A phenylalanine sits on one helix of this target, a four helix bundle protein from the Patescibacteria group, and the sequence shown may be just one domain of it. Around that ring, a valine and isoleucines form a nonpolar patch bordered by charged side chains. The binder is a nanobody of 124 residues, numbered sequentially along the chain rather than by an antibody scheme. All structures and outcomes here are computed, and none has been tested by experiment.

Target sequence: MGGYYKFEKLETWKRAREFLKVVYIISKDFPDDERFGLTSQMRRATLSIVLNIAEGSQRNSDKDFVRFLQISYGSLLEVVSCCYTAKDLGYLSEERFSFIYNKSHIVAKKINSLKKTLTK

Starting nanobody: QVQLVESGGGLVQAGGSLRLSCAASERTDSIERMGWFRQAPGKEREFVAAIRLRSGRTDYADSVKGRFTISRDNNKNTISLQMNSLKPEDTAVYYCAASVLNAPLNDEVFYDHWGQGTQVTVSS

Computed backbone of the complex, before any changes:
């Protein structure tokens, strides 16, 4: 059974979904006080990565798709900044920070690679 | 930083047994789980077995349940995989993997440290 929607076949979207799983697992251990603070903001930014890839994939032009990919990349940077904040506040060990930081590189590379194919 | 060293691979006849071992480097206190994945030629890498180092809880792929047993050493960062009743379908490169995350055991996305792999060949 193949996917009906274009984004279901995109490696970039698949890698962003995997990153979302990582963010949810790691942020589950943040203090309950952050439920509507850092935890919520971090999870919303991560979901925005996934949603903007999907939205952009249905646009009529490659130029529009690139704009959505740029929004996804901005959201990725927001997640990385949240990870630094979480480390500074003691919510993330260095080892867990390194885990999520390295996983963010996979998504960054996929977004950039996809943008490159669309802007020749 | 973490290095995984595998041993115990080789050639064995169908129905035989092998024992794989994997040791993590001296940064051992942060590792939450270790496990084994395998990749046959031309196929995707697949989950075999994993164990949480602190609790001893395990998970196994359906294809190996009852035949393979994963265990941890009291040293905490060494695991073994006892493979009994081996079949030609078990032929693959076996990779040791480790993670600092408390996450589902069978999803390779949650592993960030990988060994170089050891070949297991099961002849008929």
């Amino acid at each position: 059974m193949g996917g009906y929607y274009k984004f279901e076949k995109l490696e970039t979207w698949k890698r962003a979904r995997e990153f979302l799983k990582v963010v949810y697992i790691i942020s589950k251990d943040f203090p309950d006080d952050e439920r509507f603070g850092l935890t919520s903001q971090m999870r919303r930014a991560t979901l925005s990565i996934v949603l903007n890839i999907a939205e952009g994939s249905q646009r009529n032009s490659d130029k529009d798709f690139v704009r959505f990919l740029q929004i996804s990349y901005g959201s990725l940077l927001e997640v990385v900044s949240c990870c630094y904040t979480a480390k500074d506040l003691g919510y993330l060990s260095e080892e867990r920070f390194s885990f999520i930081y390295n996983k963010s590189h996979i998504v960054a590379k996929k977004i950039n690679s996809l943008k490159k194919t669309l802007t020749k | 930083q973490v290095q995984l060293v595998e041993s115990g691979g080789g050639l064995v006849q169908a129905g035989g047994s092998l024992r794989l071992s994997c040791a993590a480097s001296e940064r051992t206190d942060s590792i939450e789980r270790m496990g084994w994945f395998r990749q046959a030629p031309g196929k995707e890498r697949e989950f075999v077995a994993a164990i949480r180092l602190r609790s001893g809880r395990t998970d196994y792929a359906d294809s190996v349940k009852g035949r393979f047993t994963i265990s941890r050493d009291n040293n905490k960062n060494t695991i073994s995989l006892q493979m009994n009743s081996l079949k030609p379908e078990d032929t693959a490169v076996y990779y040791c993997a480790a993670s600092v995350l408390n996450a589902p055991l069978n999803d390779e996305v949650f592993y960030d440290h990988w060994g170089q792999g050891t070949q297991v060949t099961v002849s008929s």

The nanobody meets the target's helices mainly through its CDR3 loop, with some help from CDR1. Each variant is made from the best design so far and compared with it.

What happens when the binder's leucine 101, in CDR3, is mutated to phenylalanine? The mutation is predicted to impair binding greatly. Leu101 rests against the target's Ile26, Arg96 and Phe99, while the variant yields no reliable model of the complex. Phenylalanine is also hydrophobic, so its larger, flat ring may simply be the wrong shape.

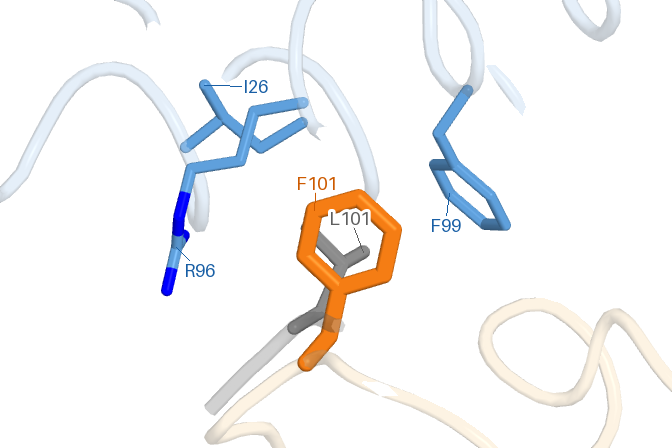
Leucine 101 to phenylalanine beside target Ile26, Arg96 and Phe99, with the old side chain gray, the new one orange and the target's residues blue. Throughout, dashed lines are the polar contacts of just the one model drawn; a bond that most other predictions lack is treated as absent in the text.

How does leucine 101 to valine fare together with asparagine 102 to tryptophan? This variant is a far poorer predicted binder. The binder's Asn102 only grazes the target's Ile25 and Arg96, and the new loop cannot be placed with confidence. Valine may fall short of the surface leucine reaches, or tryptophan may crowd the loop, but their effects cannot be separated.

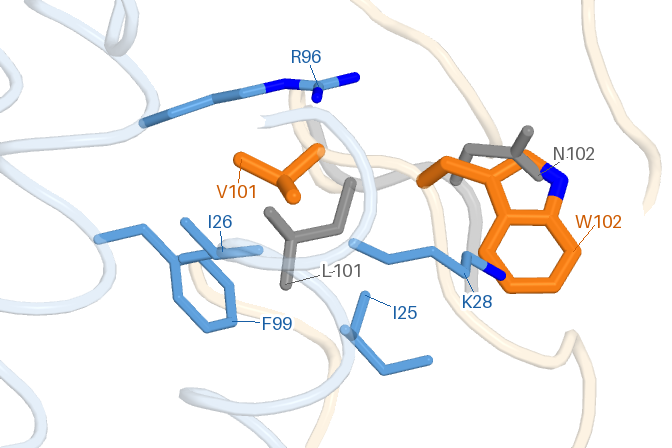
Leucine 101 to valine and asparagine 102 to tryptophan, laid onto the earlier pose near target Ile25, Ile26, Arg96 and Phe99.

What about leucine 101 to serine? Predicted affinity is much lower, and no dependable binding arrangement emerges. A small, polar serine presumably cannot cover the target's Ile26 and Phe99 as leucine does. Taken with the phenylalanine result, this suggests that both size and shape matter here.

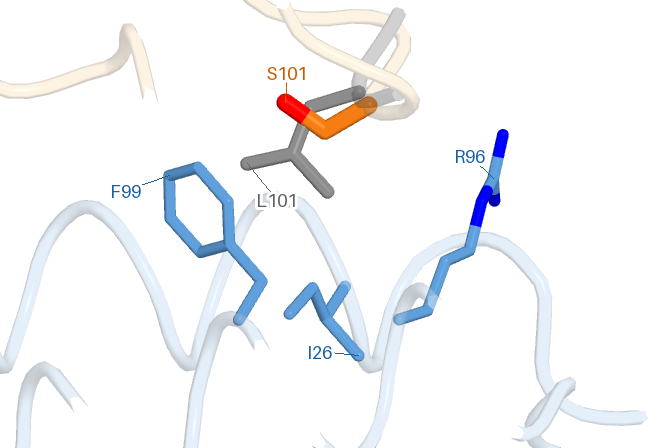
Leucine 101 to serine, overlaid on the earlier pose with target Ile26, Arg96 and Phe99.

What does serine 30 to threonine do in CDR1? It is predicted to be tolerated, with essentially no change. Either binder residue lies against the target's Glu95, so the added methyl group seems to contribute little. The starting design remains the best so far.

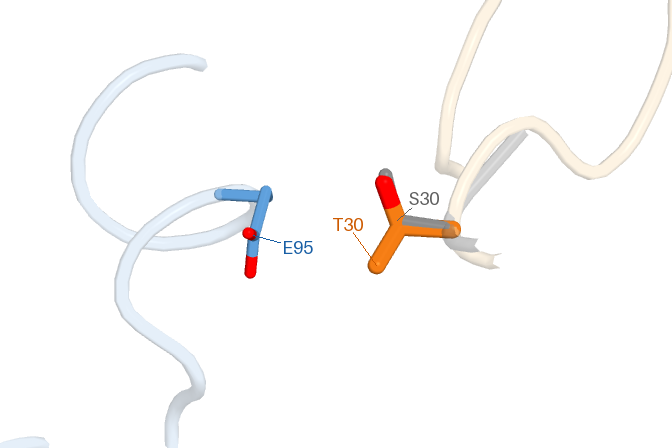
Serine 30 to threonine next to target Glu95.

And if serine 99 to alanine accompanies leucine 101 to serine? The pair is predicted to be severely damaging. The binder's Ser99 makes only glancing contact with the target's Phe99, and the variant has no trustworthy placement. Serine at 101 does comparable harm alone, so all this shows about alanine is that it offers no rescue.

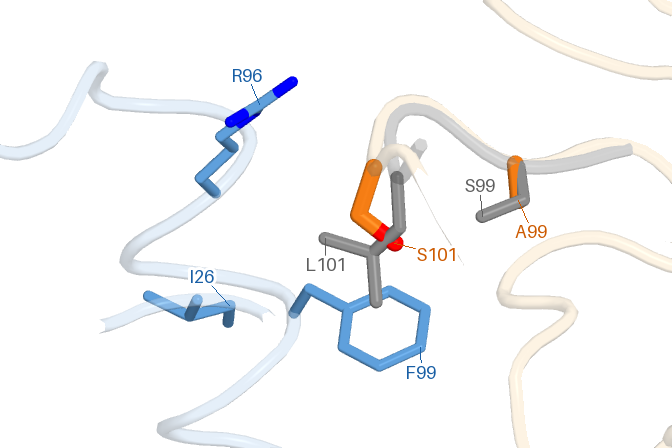
Serine 99 to alanine and leucine 101 to serine, set on the earlier pose beside target Ile26, Arg96 and Phe99.

Further along CDR3, what comes of phenylalanine 110 to leucine with aspartate 112 to tyrosine? The variant is far inferior by the score. The binder's Phe110 lies across the target's Lys21, Val22 and Ile25, and its Asp112 leans on the target's Phe99. The new contacts are too uncertain to read. Losing the ring at 110, adding bulk at 112, or both could be responsible.

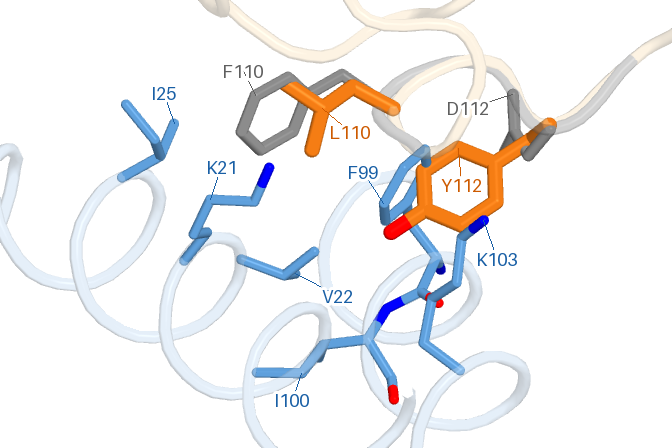
Phenylalanine 110 to leucine and aspartate 112 to tyrosine, laid onto the earlier pose near target Lys21, Val22, Ile25, Phe99 and Lys103.

How does serine 30 to isoleucine do alongside aspartate 112 to glycine? Together they are predicted to improve binding greatly. Ile30 keeps the contact with the target's Glu95, while Gly112 hardly reaches the target's Phe99. Elsewhere, the binder's Glu32 gains a salt bridge to the target's Arg96, and the binder's Ala103 eases away from the target's Ile25.

Isoleucine may offer more surface to the carbon stem of Glu95, and glycine may help by taking a charge away from a nonpolar ring. Neither mutation is tested alone, so the credit belongs to the pair. Both are carried forward in the new best design so far.

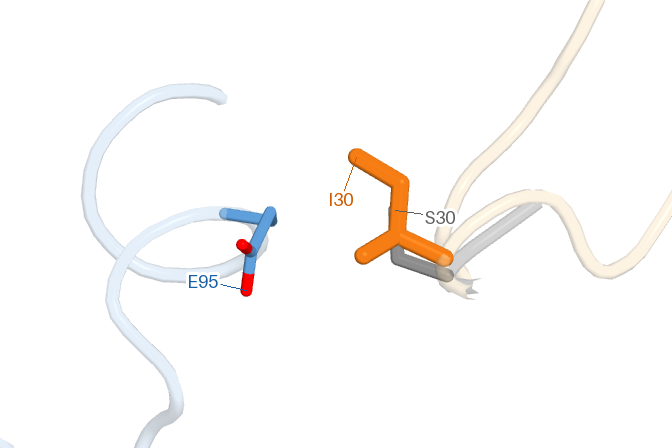
Serine 30 to isoleucine beside target Glu95.

What is the effect of aspartate 107 to serine, in CDR3? Predicted affinity falls sharply. The binder's Asp107 forms a salt bridge with the target's Lys21, whereas the shorter, uncharged serine holds no lasting contact. The binder's Val100 also loses its packing against the target's Glu95, which suggests that the charge pair helps seat the whole loop.

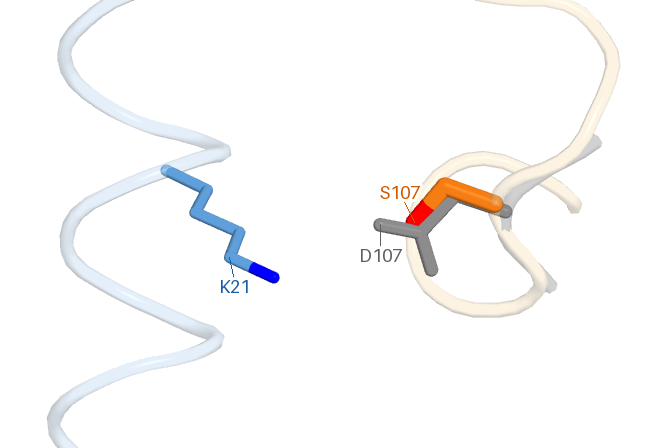
Aspartate 107 to serine near target Lys21.

Where does valine 100 to threonine lead? It gives a poorer predicted binder. Val100 nestles against the target's Glu95 and Arg96, with a backbone hydrogen bond to Arg96. Threonine keeps that bond and the Glu95 packing and adds a hydrogen bond to Glu95, but no longer packs against Arg96.

The binder's Ala103 returns to the target's Ile25, while the salt bridge from the binder's Glu32 to Arg96 disappears. The new hydrogen bond apparently does not repay what is lost around the arginine.

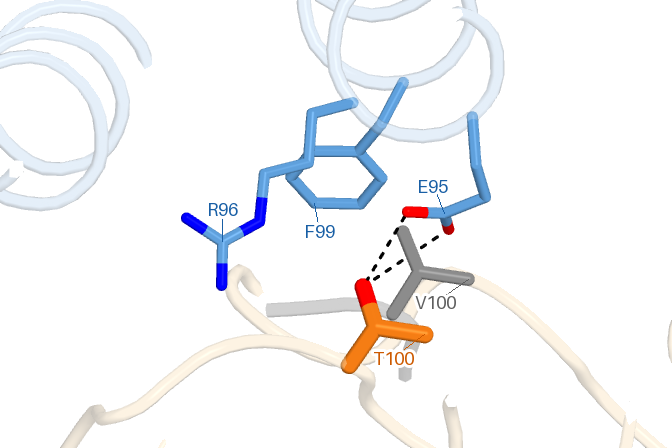
Valine 100 to threonine with target Glu95, Arg96 and Phe99.

What follows from alanine 103 to glycine plus tyrosine 111 to phenylalanine? This CDR3 variant is inferior by the score. Before and after, binder position 103 just brushes the target's Ile25, and position 111 just brushes the target's Phe99. The contacts do not explain the decline. A more flexible backbone or the missing hydroxyl could affect the loop's shape.

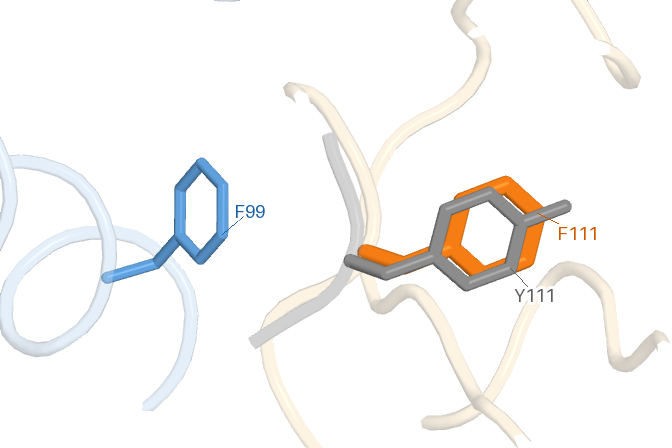
Tyrosine 111 to phenylalanine near target Phe99.

How does the design respond to valine 109 to proline? The mutation is predicted to be highly damaging. The binder's Val109 sits against the target's Glu18 and makes a backbone hydrogen bond to the target's Lys103. With proline, the model finds no convincing complex. Its ring restricts the backbone and removes the amide hydrogen, so it may distort this stretch of CDR3.

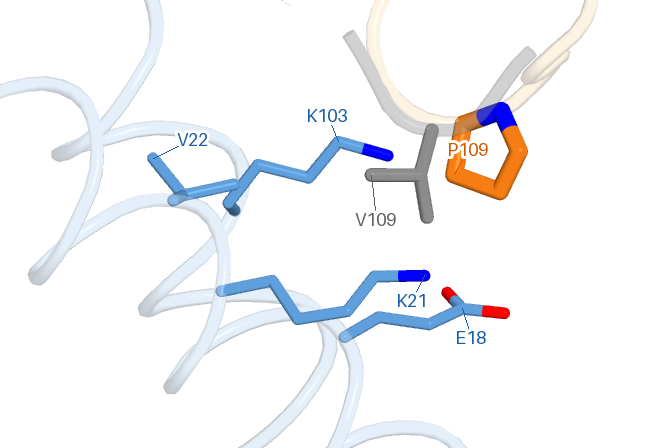
Valine 109 to proline among target Glu18, Lys21, Val22 and Lys103.

What if phenylalanine 110 is mutated to tryptophan? Binding is predicted to be strongly impaired. Phe110 covers the target's Val22, Ile25 and the stem of Lys21, but the variant's position on the target is uncertain. The double ring is probably too large, and a close fit to phenylalanine would also agree with the earlier variant carrying leucine here.

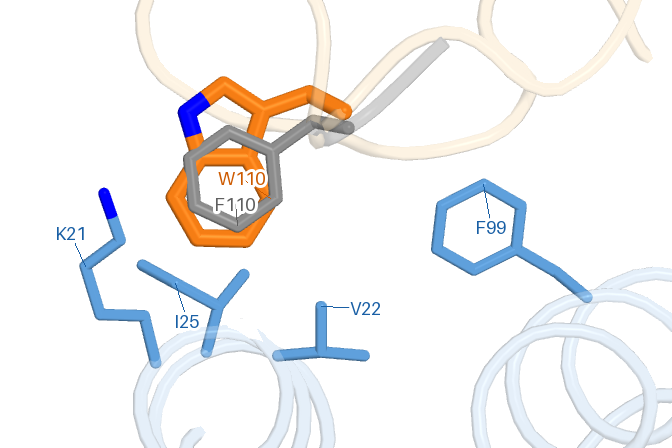
Phenylalanine 110 to tryptophan beside target Lys21, Val22, Ile25 and Phe99.

What does alanine 103 to leucine bring? The result is a much poorer predicted binder. The binder's Ala103 only skims the target's Ile25, yet enlarging it leaves no well-defined complex. A light contact need not mean spare room, and leucine may push the loop out of place.

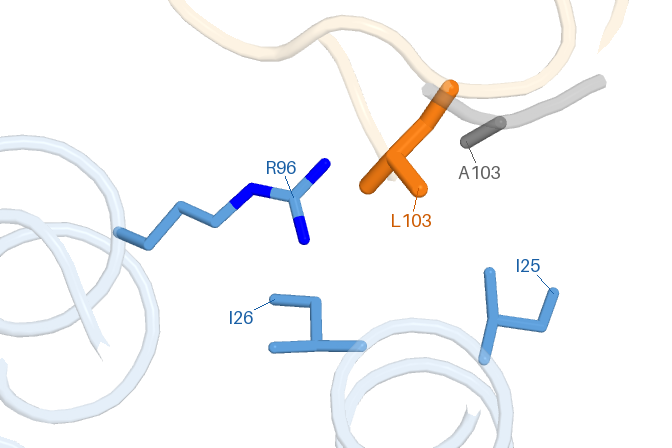
Alanine 103 to leucine near target Ile25, Ile26 and Arg96.

And alanine 103 to methionine? Predicted affinity is again far lower, with no reliable arrangement in place of alanine's faint contact with the target's Ile25. Methionine is unbranched and flexible, so the trouble it shares with leucine is probably bulk.

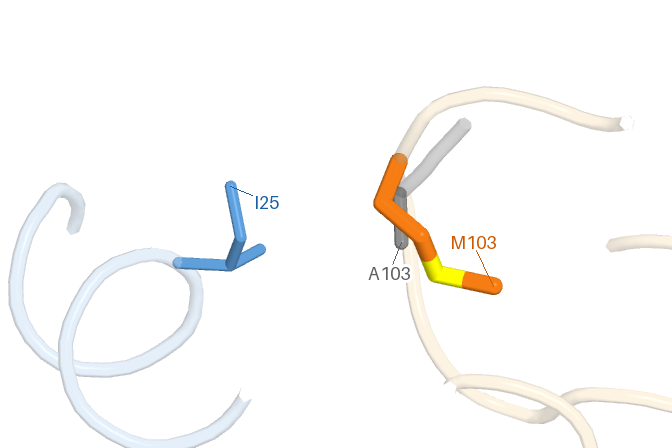
Alanine 103 to methionine next to target Ile25.

How does arginine 33 to methionine, in CDR1, compare? It is predicted to be advantageous. Neither side chain at this binder position stays in touch with the target, so contacts do not account for the gain. Removing the positive charge might help the loops settle, though that is conjecture. The mutation is kept.

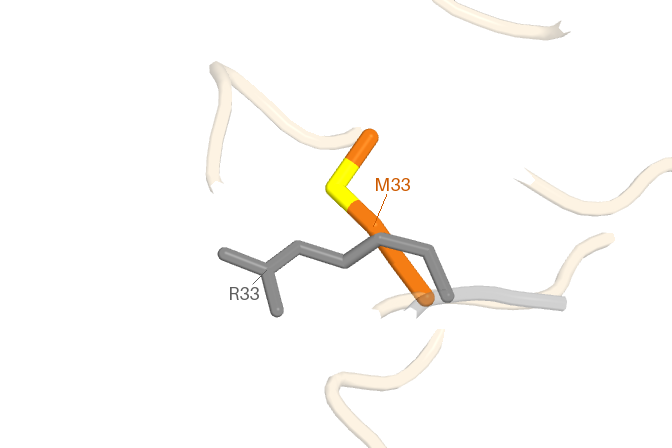
Arginine 33 to methionine, with no target residue close enough to be drawn.

That variant is the best overall, combining serine 30 to isoleucine, arginine 33 to methionine and aspartate 112 to glycine. It is a far better predicted binder than the starting nanobody, and its interface is modelled with confidence.

Final nanobody: QVQLVESGGGLVQAGGSLRLSCAASERTDIIEMMGWFRQAPGKEREFVAAIRLRSGRTDYADSVKGRFTISRDNNKNTISLQMNSLKPEDTAVYYCAASVLNAPLNDEVFYGHWGQGTQVTVSS

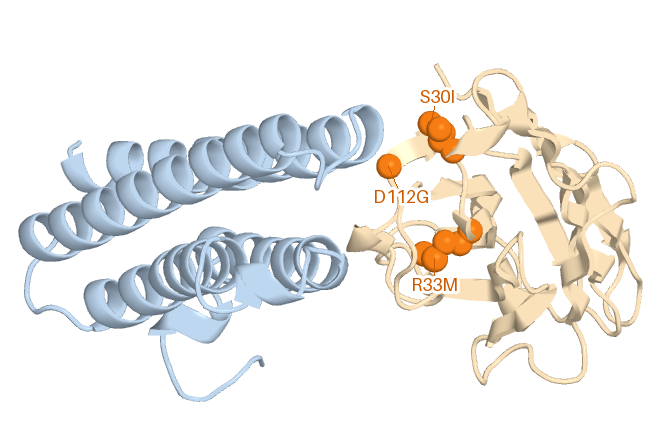
The whole final complex, with the target pale blue, the binder pale orange and side chains that differ from the start as orange spheres.

What, then, does this target want from a binder? The predictions favor closely fitted nonpolar side chains in CDR3: leucine at 101 against the target's Ile26, Arg96 and Phe99, and phenylalanine at 110 against its Lys21, Val22 and Ile25. Valine is preferred to threonine at binder position 100 and to proline at 109, and these valines make backbone hydrogen bonds to the target's Arg96 and Lys103, respectively. The binder's Pro104 adds packing on the target's Ile25.

At the rim, the models favor complementary charges, most clearly the binder's Asp107 opposite the target's Lys21. The final complex also pairs the binder's Glu32 with the target's Arg96 and the binder's Arg27 with the target's Glu95, though neither binder residue is tested by mutation. Isoleucine at binder position 30 and glycine at 112 are favored as a pair, as is methionine on its own at 33.

The predictions argue against resizing the binder's Leu101 or Phe110, adding bulk at Ala103, removing the charge of Asp107, putting proline at 109, or trading the packing of Val100 for a hydrogen bond.